# Side-chain edits in a minibinder against a Prevotellaceae HU domain protein

A tryptophan at the end of a β-strand marks the binding site on this HU domain-containing protein from Prevotellaceae. A 65-residue minibinder pairs with that strand and lays two helices against the neighbouring, largely nonpolar surface.

Target: MIIFKVKESILKVGPRKGQKAYSAVPKAPNRFSSTWLVERIVRETSLSEGDVRNVLITLRNIVKEIVSLGGALDLGDIFSLRTVITSKMEANEKDVSVTSLKRPHIVVTWKESVRKSLGDIKVEVDNPARKKLKETEEKPAGGGGGQPHP

Starting binder: MSFSESFASALEFAKREAKKGGVKVTENEDEIVFDLSEDGDSDGDDAEEAAINAVALLIYAAIFS

Modelled complex:
Amino acid sequence: MIIFKVKESILKVGPRKGQKAYSAVPKAPNRFSSTWLVERIVRETSLSEGDVRNVLITLRNIVKEIVSLGGALDLGDIFSLRTVITSKMEANEKDVSVTSLKRPHIVVTWKESVRKSLGDIKVEVDNPARKKLKETEEKPAGGGGGQPHP
Amino acid sequence: MSFSESFASALEFAKREAKKGGVKVTENEDEIVFDLSEDGDSDGDDAEEAAINAVALLIYAAIFS
């Protein structure tokens, strides 16, 4: 279960610019690291730490190569990635050049299985301002504690 | 320990690290975009490296989670 907290912000763009707005952000800092991931895989497989780190280094080099070629990679049932570069519009045809190209962006598109699995994660928002309202809202239906995720 | 919770933790970490490197990250239910088109204080090389590292971490987590 992932627990969220309320964050107040001032909107920087749009018709509500300069107004206060509220969002949910993760309550605890994500303590996840590459070291944590390596240790977990070593614990759950027969691979050594060195083997796992070599795989990660190799993946970084592969992604760098794909991005440098403007390419794409399909990871089967998990996700696909592609590099996208767009152009700004130039007034004169002769001005179209490498400087017309915008910076690249990398798009990761979820496959069905991952998208569905990520949607099943239990979440909860710790909002003191809403705790009183939430207990009132769910009492007649005998609902669970916390706000259910759809 | 499920795949979805392990991968979700890796995804949150990758997004956070990309943002620290100056990458604009946007997402919806179908995709996540690591956008290098906007950076305020770093050159594009720092943001590019951060995005590459984040994507490599996601591939790694997907294979091994």

Structures and effects on binding are all computed, judged from predicted interfaces rather than measured. Each mutant is built on, and compared with, the working design, the best one so far.

## R16F/E29G/F34L/Y60H

Binder Arg16 hydrogen-bonds to the backbone of target Asn30, and Glu29 grazes target Trp110. Binder Phe34 pairs with target Ile106, while Tyr60 sits among target Leu37, Ile41, Val52, Val55, Leu56 and Leu59. These edits likely make a looser binder than the working design. No reliable pose emerges. Histidine may be too polar for that pocket, but its effect is not isolated.

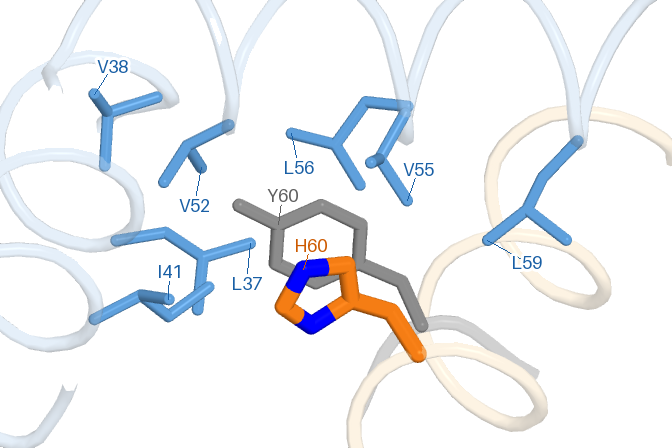
Y60H near target Leu37, Ile41 and Leu59, with the old side chain gray, the new one orange and target residues blue. Throughout, dashed lines are the polar contacts of just the one model drawn; the description keeps to bonds found in a majority of the models.

## F13L/E31F/F34E/D35L

Binder Phe13 rests on target Phe32 and Ser33, while Glu31, Phe34 and Asp35 line the target strand from His105 to Thr109. For this binder, the set is predicted to hinder binding severely. The model cannot place the mutant with confidence. One suspect is F34E, which substitutes a charge for the ring against target Val108.

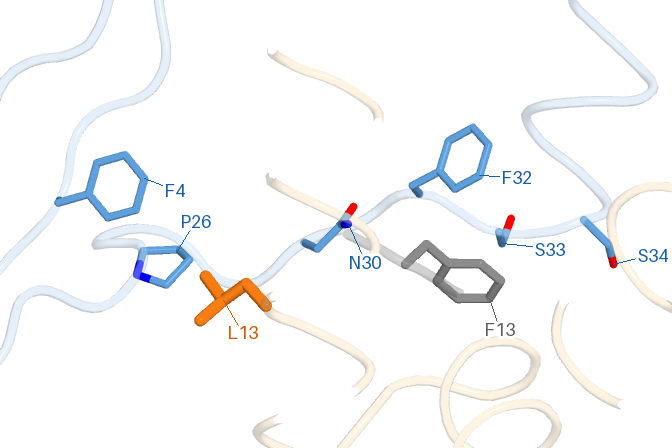
F13L, overlaid on the earlier pose, near target Phe32 and Ser33.

## Y60F

Binder Tyr60 occupies the aliphatic pocket around target Leu37, Ile41 and Leu59. The expectation is that removing its hydroxyl strengthens binding, and the edit is carried forward. Phenylalanine keeps the same neighbours, so the gain probably comes from no longer burying a polar group among hydrocarbon side chains.

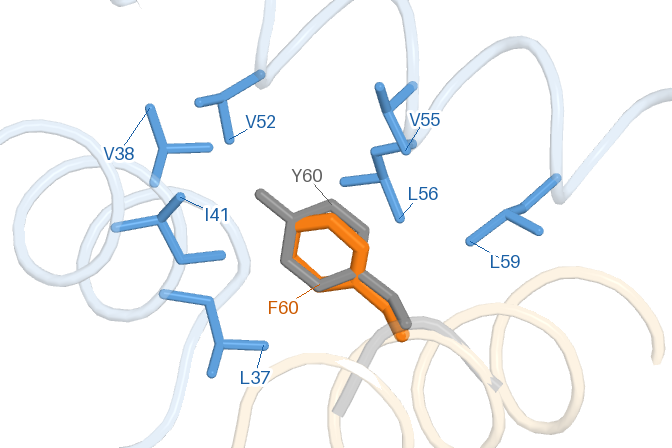
Y60F among target Leu37, Ile41, Val52, Val55, Leu56 and Leu59.

## E5D/L11S/D30N/F64L

Binder Glu5 hydrogen-bonds to the backbone of target Met1, and Leu11 leans on target Trp110. Binder Asp30 pairs with the Trp110 backbone and forms a salt bridge with target Arg115; Phe64 covers target Ile41 and Val55. The mutant is likely a much looser binder.

Binder Asp5 loses its contact, Ser11 only skims the tryptophan, and Leu64 retains just Ile41. Binder Asn30 keeps the pairing and hydrogen-bonds to Arg115. Thinner nonpolar packing is a plausible cause.

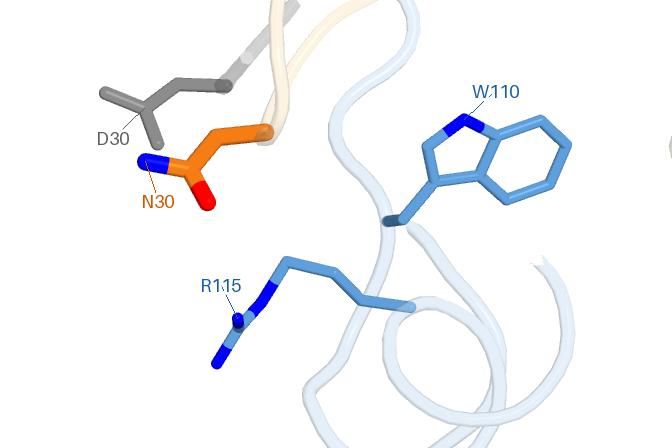
D30N beside target Trp110 and Arg115.

## S9Q

Binder Ser9, in the first helix, touches target Phe32. The edit is predicted to be binding-neutral and is not kept. Glutamine preserves that contact and adds a backbone hydrogen bond with target Asn30, which apparently contributes little.

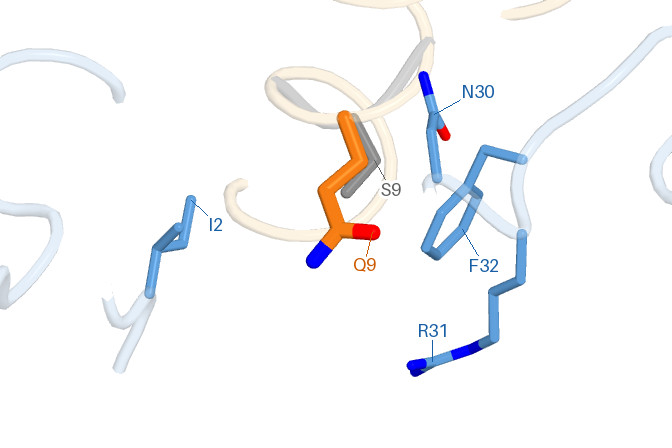
S9Q near target Asn30, Arg31 and Phe32.

## F13L/E31G/D35Y/A47Q

Binder Phe13 contacts target Phe32 and Ser33, Glu31 lies over target Val107 and Thr109, and Asp35 hydrogen-bonds to target His105. Binder Ala47 has no steady partner. The model suggests that these edits strengthen binding, and all join the working design.

Binder Leu13 keeps the same partners, Gly31 gives up most of its packing, Tyr35 rests against His105, and Gln47 brushes target Arg103. Binder Arg16 and Ser37 gain hydrogen bonds to target Phe32 and Arg103, respectively. No edit can be credited alone, but F13L, shared with an earlier mutant, is evidently tolerable.

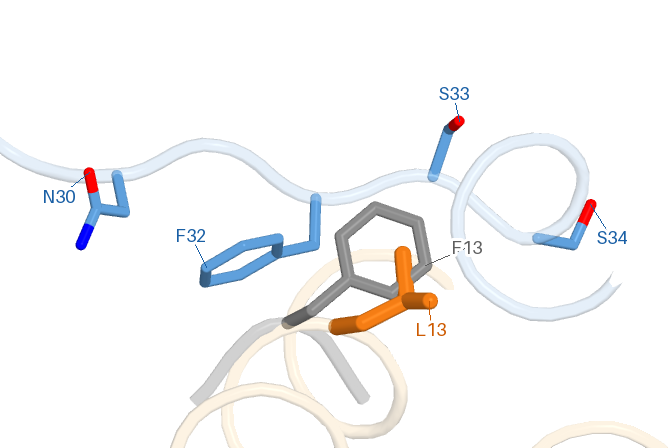
F13L beside target Phe32, Ser33 and Ser34.

## S42G

Binder Ser42 lies in a loop without steady target contact. The edit likely makes the binder neither tighter nor looser, and it is set aside. Glycine also stays clear of the target. Nearby, binder Leu36 gains a backbone bond with target Pro104 while Ser37 loses its bond to target Arg103, perhaps an even trade.

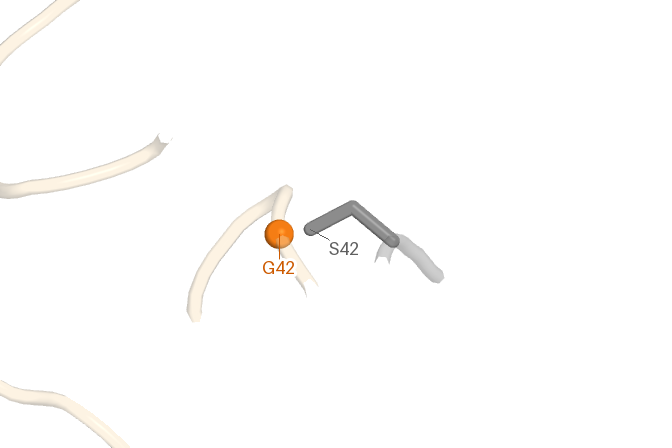
S42G, with no target residue close enough to draw.

## L36P/S37N/F60L

Binder Leu36 rests on target Arg103 and Pro104, Ser37 hydrogen-bonds to that arginine, and Phe60 fills the aliphatic pocket. For this binder, the combination is predicted to help binding, and it becomes the working design.

Binder Pro36 contacts target Arg103 and His105, while Asn37 has no steady partner. Binder Leu60 keeps target Leu37, Ile41, Leu56 and Leu59 but loses Val52 and Val55. Binder Ala61 and Phe64 newly reach target Leu37 and Thr45, respectively. The smaller leucine may let the helix settle closer, or proline may stiffen the loop; the mutant does not separate these possibilities.

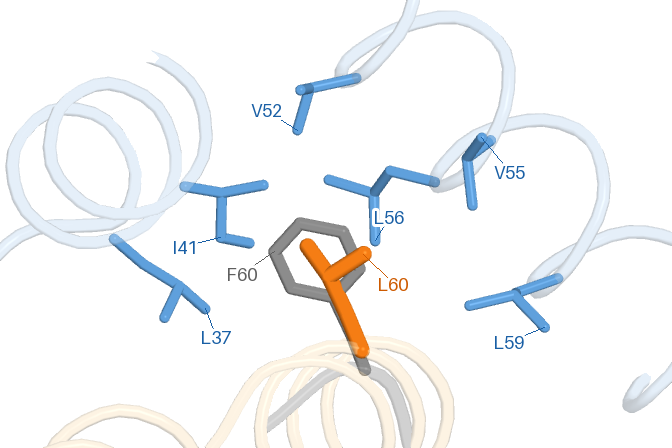
F60L among target Leu37, Ile41, Leu56 and Leu59.

## F64N

Binder Phe64, at the end of the second helix, covers target Ile41, Thr45 and Leu47. The expectation is that asparagine greatly weakens binding. No dependable complex is predicted. This lone edit suggests that the patch needs a large nonpolar cover, consistent with the reduced packing of leucine there earlier.

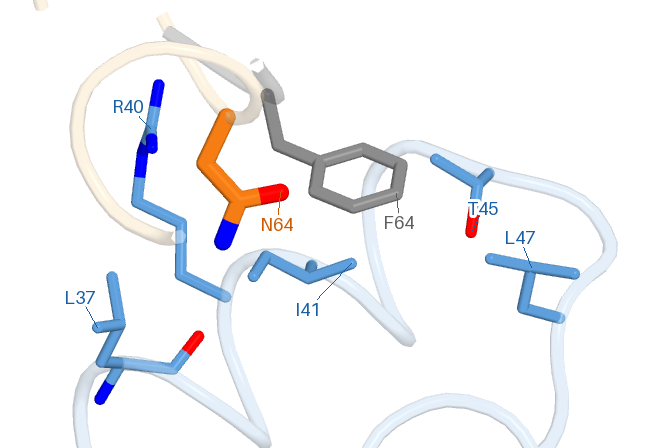
F64N, overlaid on the earlier pose, near target Ile41, Thr45 and Leu47.

## D30Y/P36Y/A56Y

Binder Asp30 pairs with target Trp110, Pro36 touches target Arg103 and His105, and Ala56 faces target Leu59 and Arg60. The three tyrosines likely make a far looser binder. The pose becomes uncertain. Crowding is plausible, especially where a small alanine lay against the target helix.

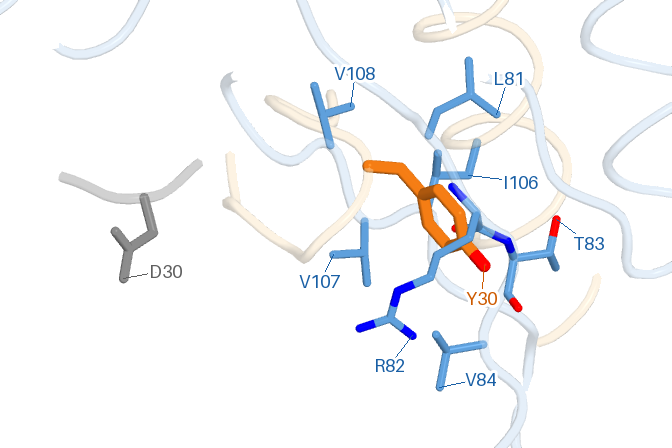
D30Y, overlaid on the earlier pose, with target Leu81, Thr83 and Val108 among the residues drawn.

## S4A/S9E/D45E/V55T

Binder Ser4 touches target Ser117, Ser9 touches target Phe32, Asp45 grazes target Arg103, and Val55 nestles against target Val63 and Ile106. Together, the edits are predicted to hinder binding severely. No convincing arrangement is found. Threonine resembles valine in shape but would bring a hydroxyl into a nonpolar contact, one possible cause.

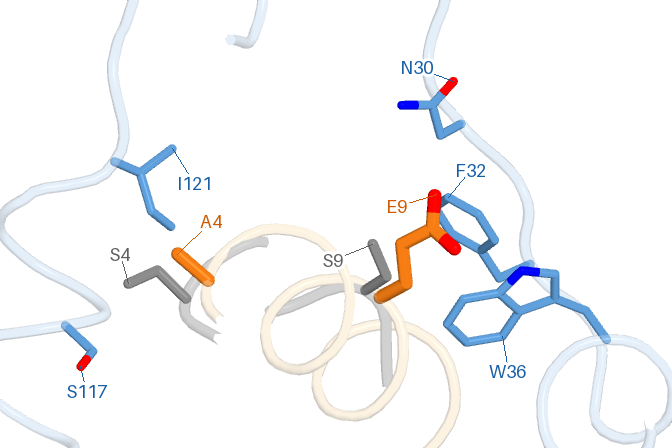
S9E and S4A, overlaid on the earlier pose, with target Phe32, Trp36 and Ser117.

## M1K/I52F/L57E/A61L

Binder Met1 contacts target Phe32. In the second helix, Ile52 meets target Arg60, Val63 and Lys64, Leu57 meets target Leu56, and Ala61 meets target Leu37. The model suggests that this set greatly weakens binding. It offers no trustworthy pose. Extra bulk and a new charge may both disrupt this closely fitted helix face.

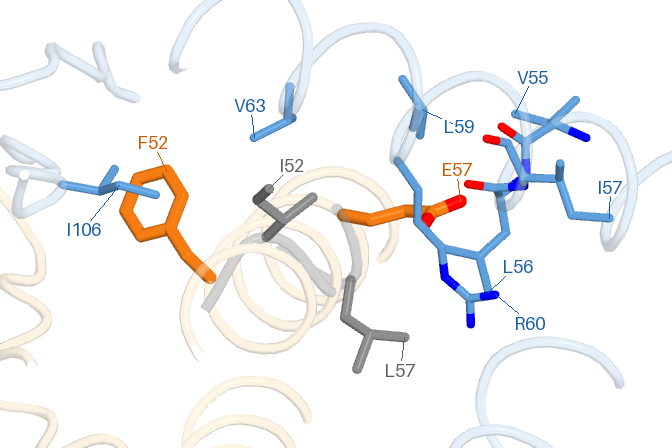
I52F and L57E, overlaid on the earlier pose, near target Leu56, Arg60 and Val63.

## S9T/N53H/A61K

Binder Ser9 touches target Phe32, Asn53 hydrogen-bonds to target Arg60, and Ala61 abuts target Leu37. The mutant is likely a much looser binder.

Binder Thr9 additionally reaches target Trp36, His53 touches Arg60 without the hydrogen bond, and Lys61 stays against Leu37. Binder Ser6 loses its bond to target Arg40. The lost bonds, or a charge beside leucine, may outweigh the added packing.

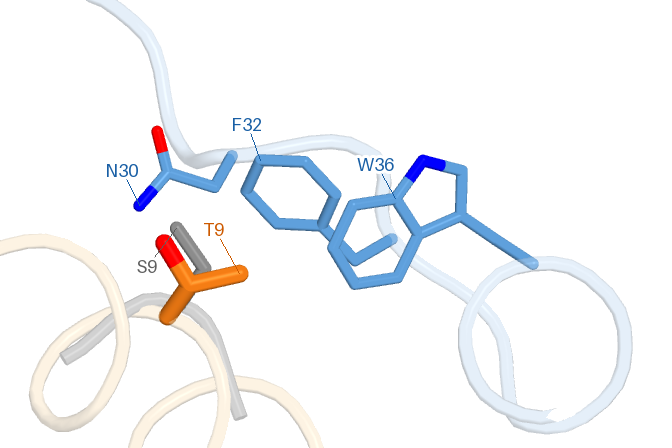
S9T near target Asn30, Phe32 and Trp36.

## D30N

In the current working design, binder Asp30 pairs backbone to backbone with target Trp110. Alone, the edit is predicted to be binding-neutral, so aspartate stays. Asparagine preserves the pairing, which needs no side-chain charge. This suggests that the other edits explain the predicted loss in E5D/L11S/D30N/F64L, although the background differs.

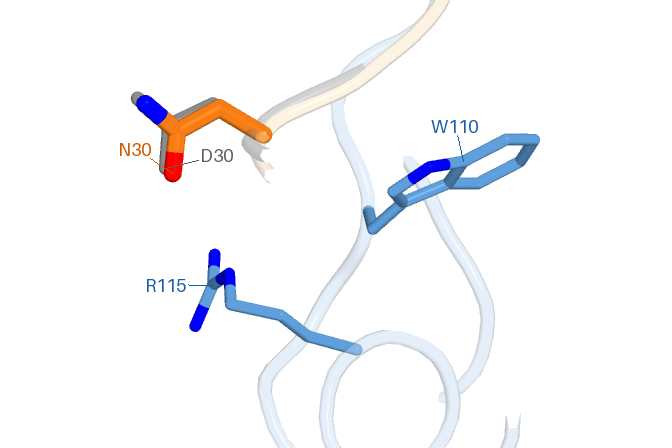
D30N next to target Trp110 and Arg115.

## D30E/I32K/E49L

Binder Asp30 and Ile32 pair with the target strand, with Ile32 also packing against target Val108 and Trp110. Binder Glu49 forms a salt bridge with target Lys64. The expectation is that these edits sharply weaken binding. The model settles on no reliable pose. Burying lysine beside the tryptophan is a plausible, though unisolated, cause.

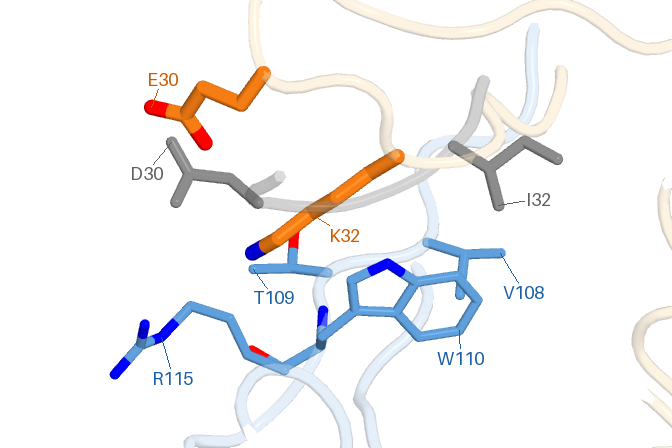
I32K and D30E, overlaid on the earlier pose, near target Val108, Trp110 and Arg115.

## S6M/S9Q/S65Q

Binder Ser6 hydrogen-bonds to target Arg40, Ser9 touches target Phe32, and the terminal Ser65 grazes Arg40. The edits likely leave the binder neither tighter nor looser and are not retained. Binder Met6 trades the bond for packing on target Leu37 and Arg40, Gln9 adds target Trp36, and Gln65 reaches target Ile78. These apparently peripheral contacts bring no net gain.

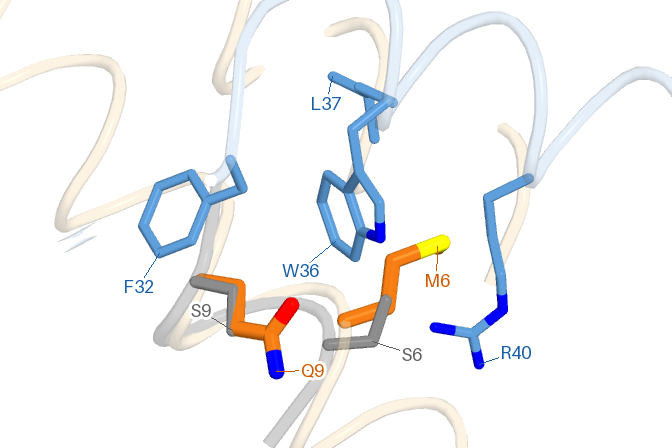
S9Q and S6M with target Phe32, Trp36, Leu37 and Arg40.

## G44E

Binder Gly44, early in the second helix, lightly touches target Arg103. For this binder, glutamate is predicted to be binding-neutral, and glycine stays. Binder Glu44 lies against the arginine, and Gln47 gains a hydrogen bond to it. Competition from water may limit what such polar contacts offer.

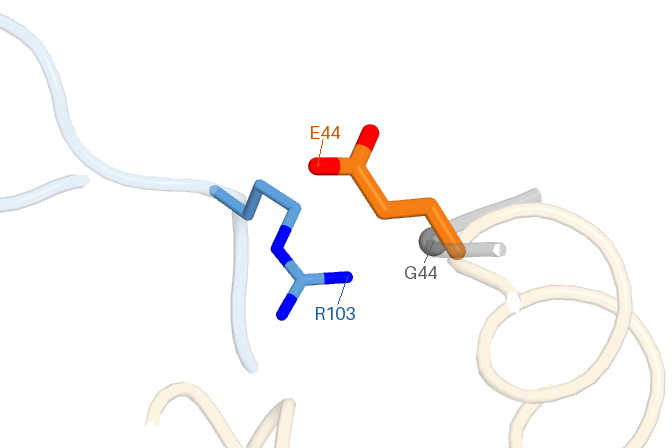
G44E beside target Arg103.

## S9Y/R16W/E49Y

Binder Ser9 touches target Phe32. Binder Arg16 hydrogen-bonds to the Phe32 backbone but sits near the like charge of target Arg31, while Glu49 bridges to target Lys64. The model suggests that the edits leave binding unchanged, and they are not adopted.

Binder Tyr9 contacts target Ile2, Phe32 and Trp36, Trp16 reaches target Lys7 and Val25, and Tyr49 only brushes target Arg60. New packing may offset the lost polar bonds, and the salt bridge appears dispensable here.

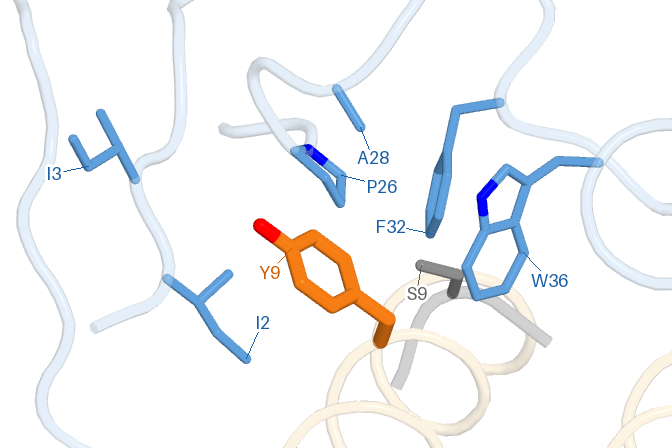
S9Y near target Ile2, Phe32 and Trp36.

## The final design

The best design overall carries F13L/E31G/D35Y/L36P/S37N/A47Q/Y60L. It has a confidently modelled interface and is predicted to bind far better than the start.

Final binder: MSFSESFASALELAKREAKKGGVKVTENEDGIVFYPNEDGDSDGDDQEEAAINAVALLILAAIFS

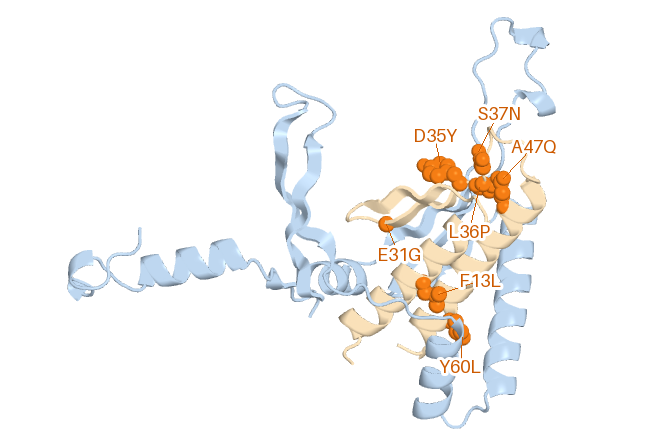
The final complex, with the target pale blue, the binder pale orange and side chains that differ from the start as orange spheres.

## What the target wants

The predictions favor nonpolar side chains along the binder's second helix. The clearest evidence is for phenylalanine at position 64, over target Ile41, Thr45 and Leu47, and a hydroxyl-free residue at 60: phenylalanine or, alongside loop edits, leucine. Binder Ile52, Val55, Leu57 and Ile59 extend this face, with small alanines at 56 and 61.

The favored designs also pair binder positions 30, 32 and 34 with the backbone of target Trp110, Val108 and Ile106. Binder Phe7, Leu11 and Ile32 pack around the tryptophan, and Phe34 covers Val108. Binder positions 9, 30, 42 and 44 accept some substitutions without predicted gain.

The predictions argue against polar or charged groups in the nonpolar contacts and against added bulk at the alanines. Apart from Y60F and F64N, that advice is inferred from combined edits.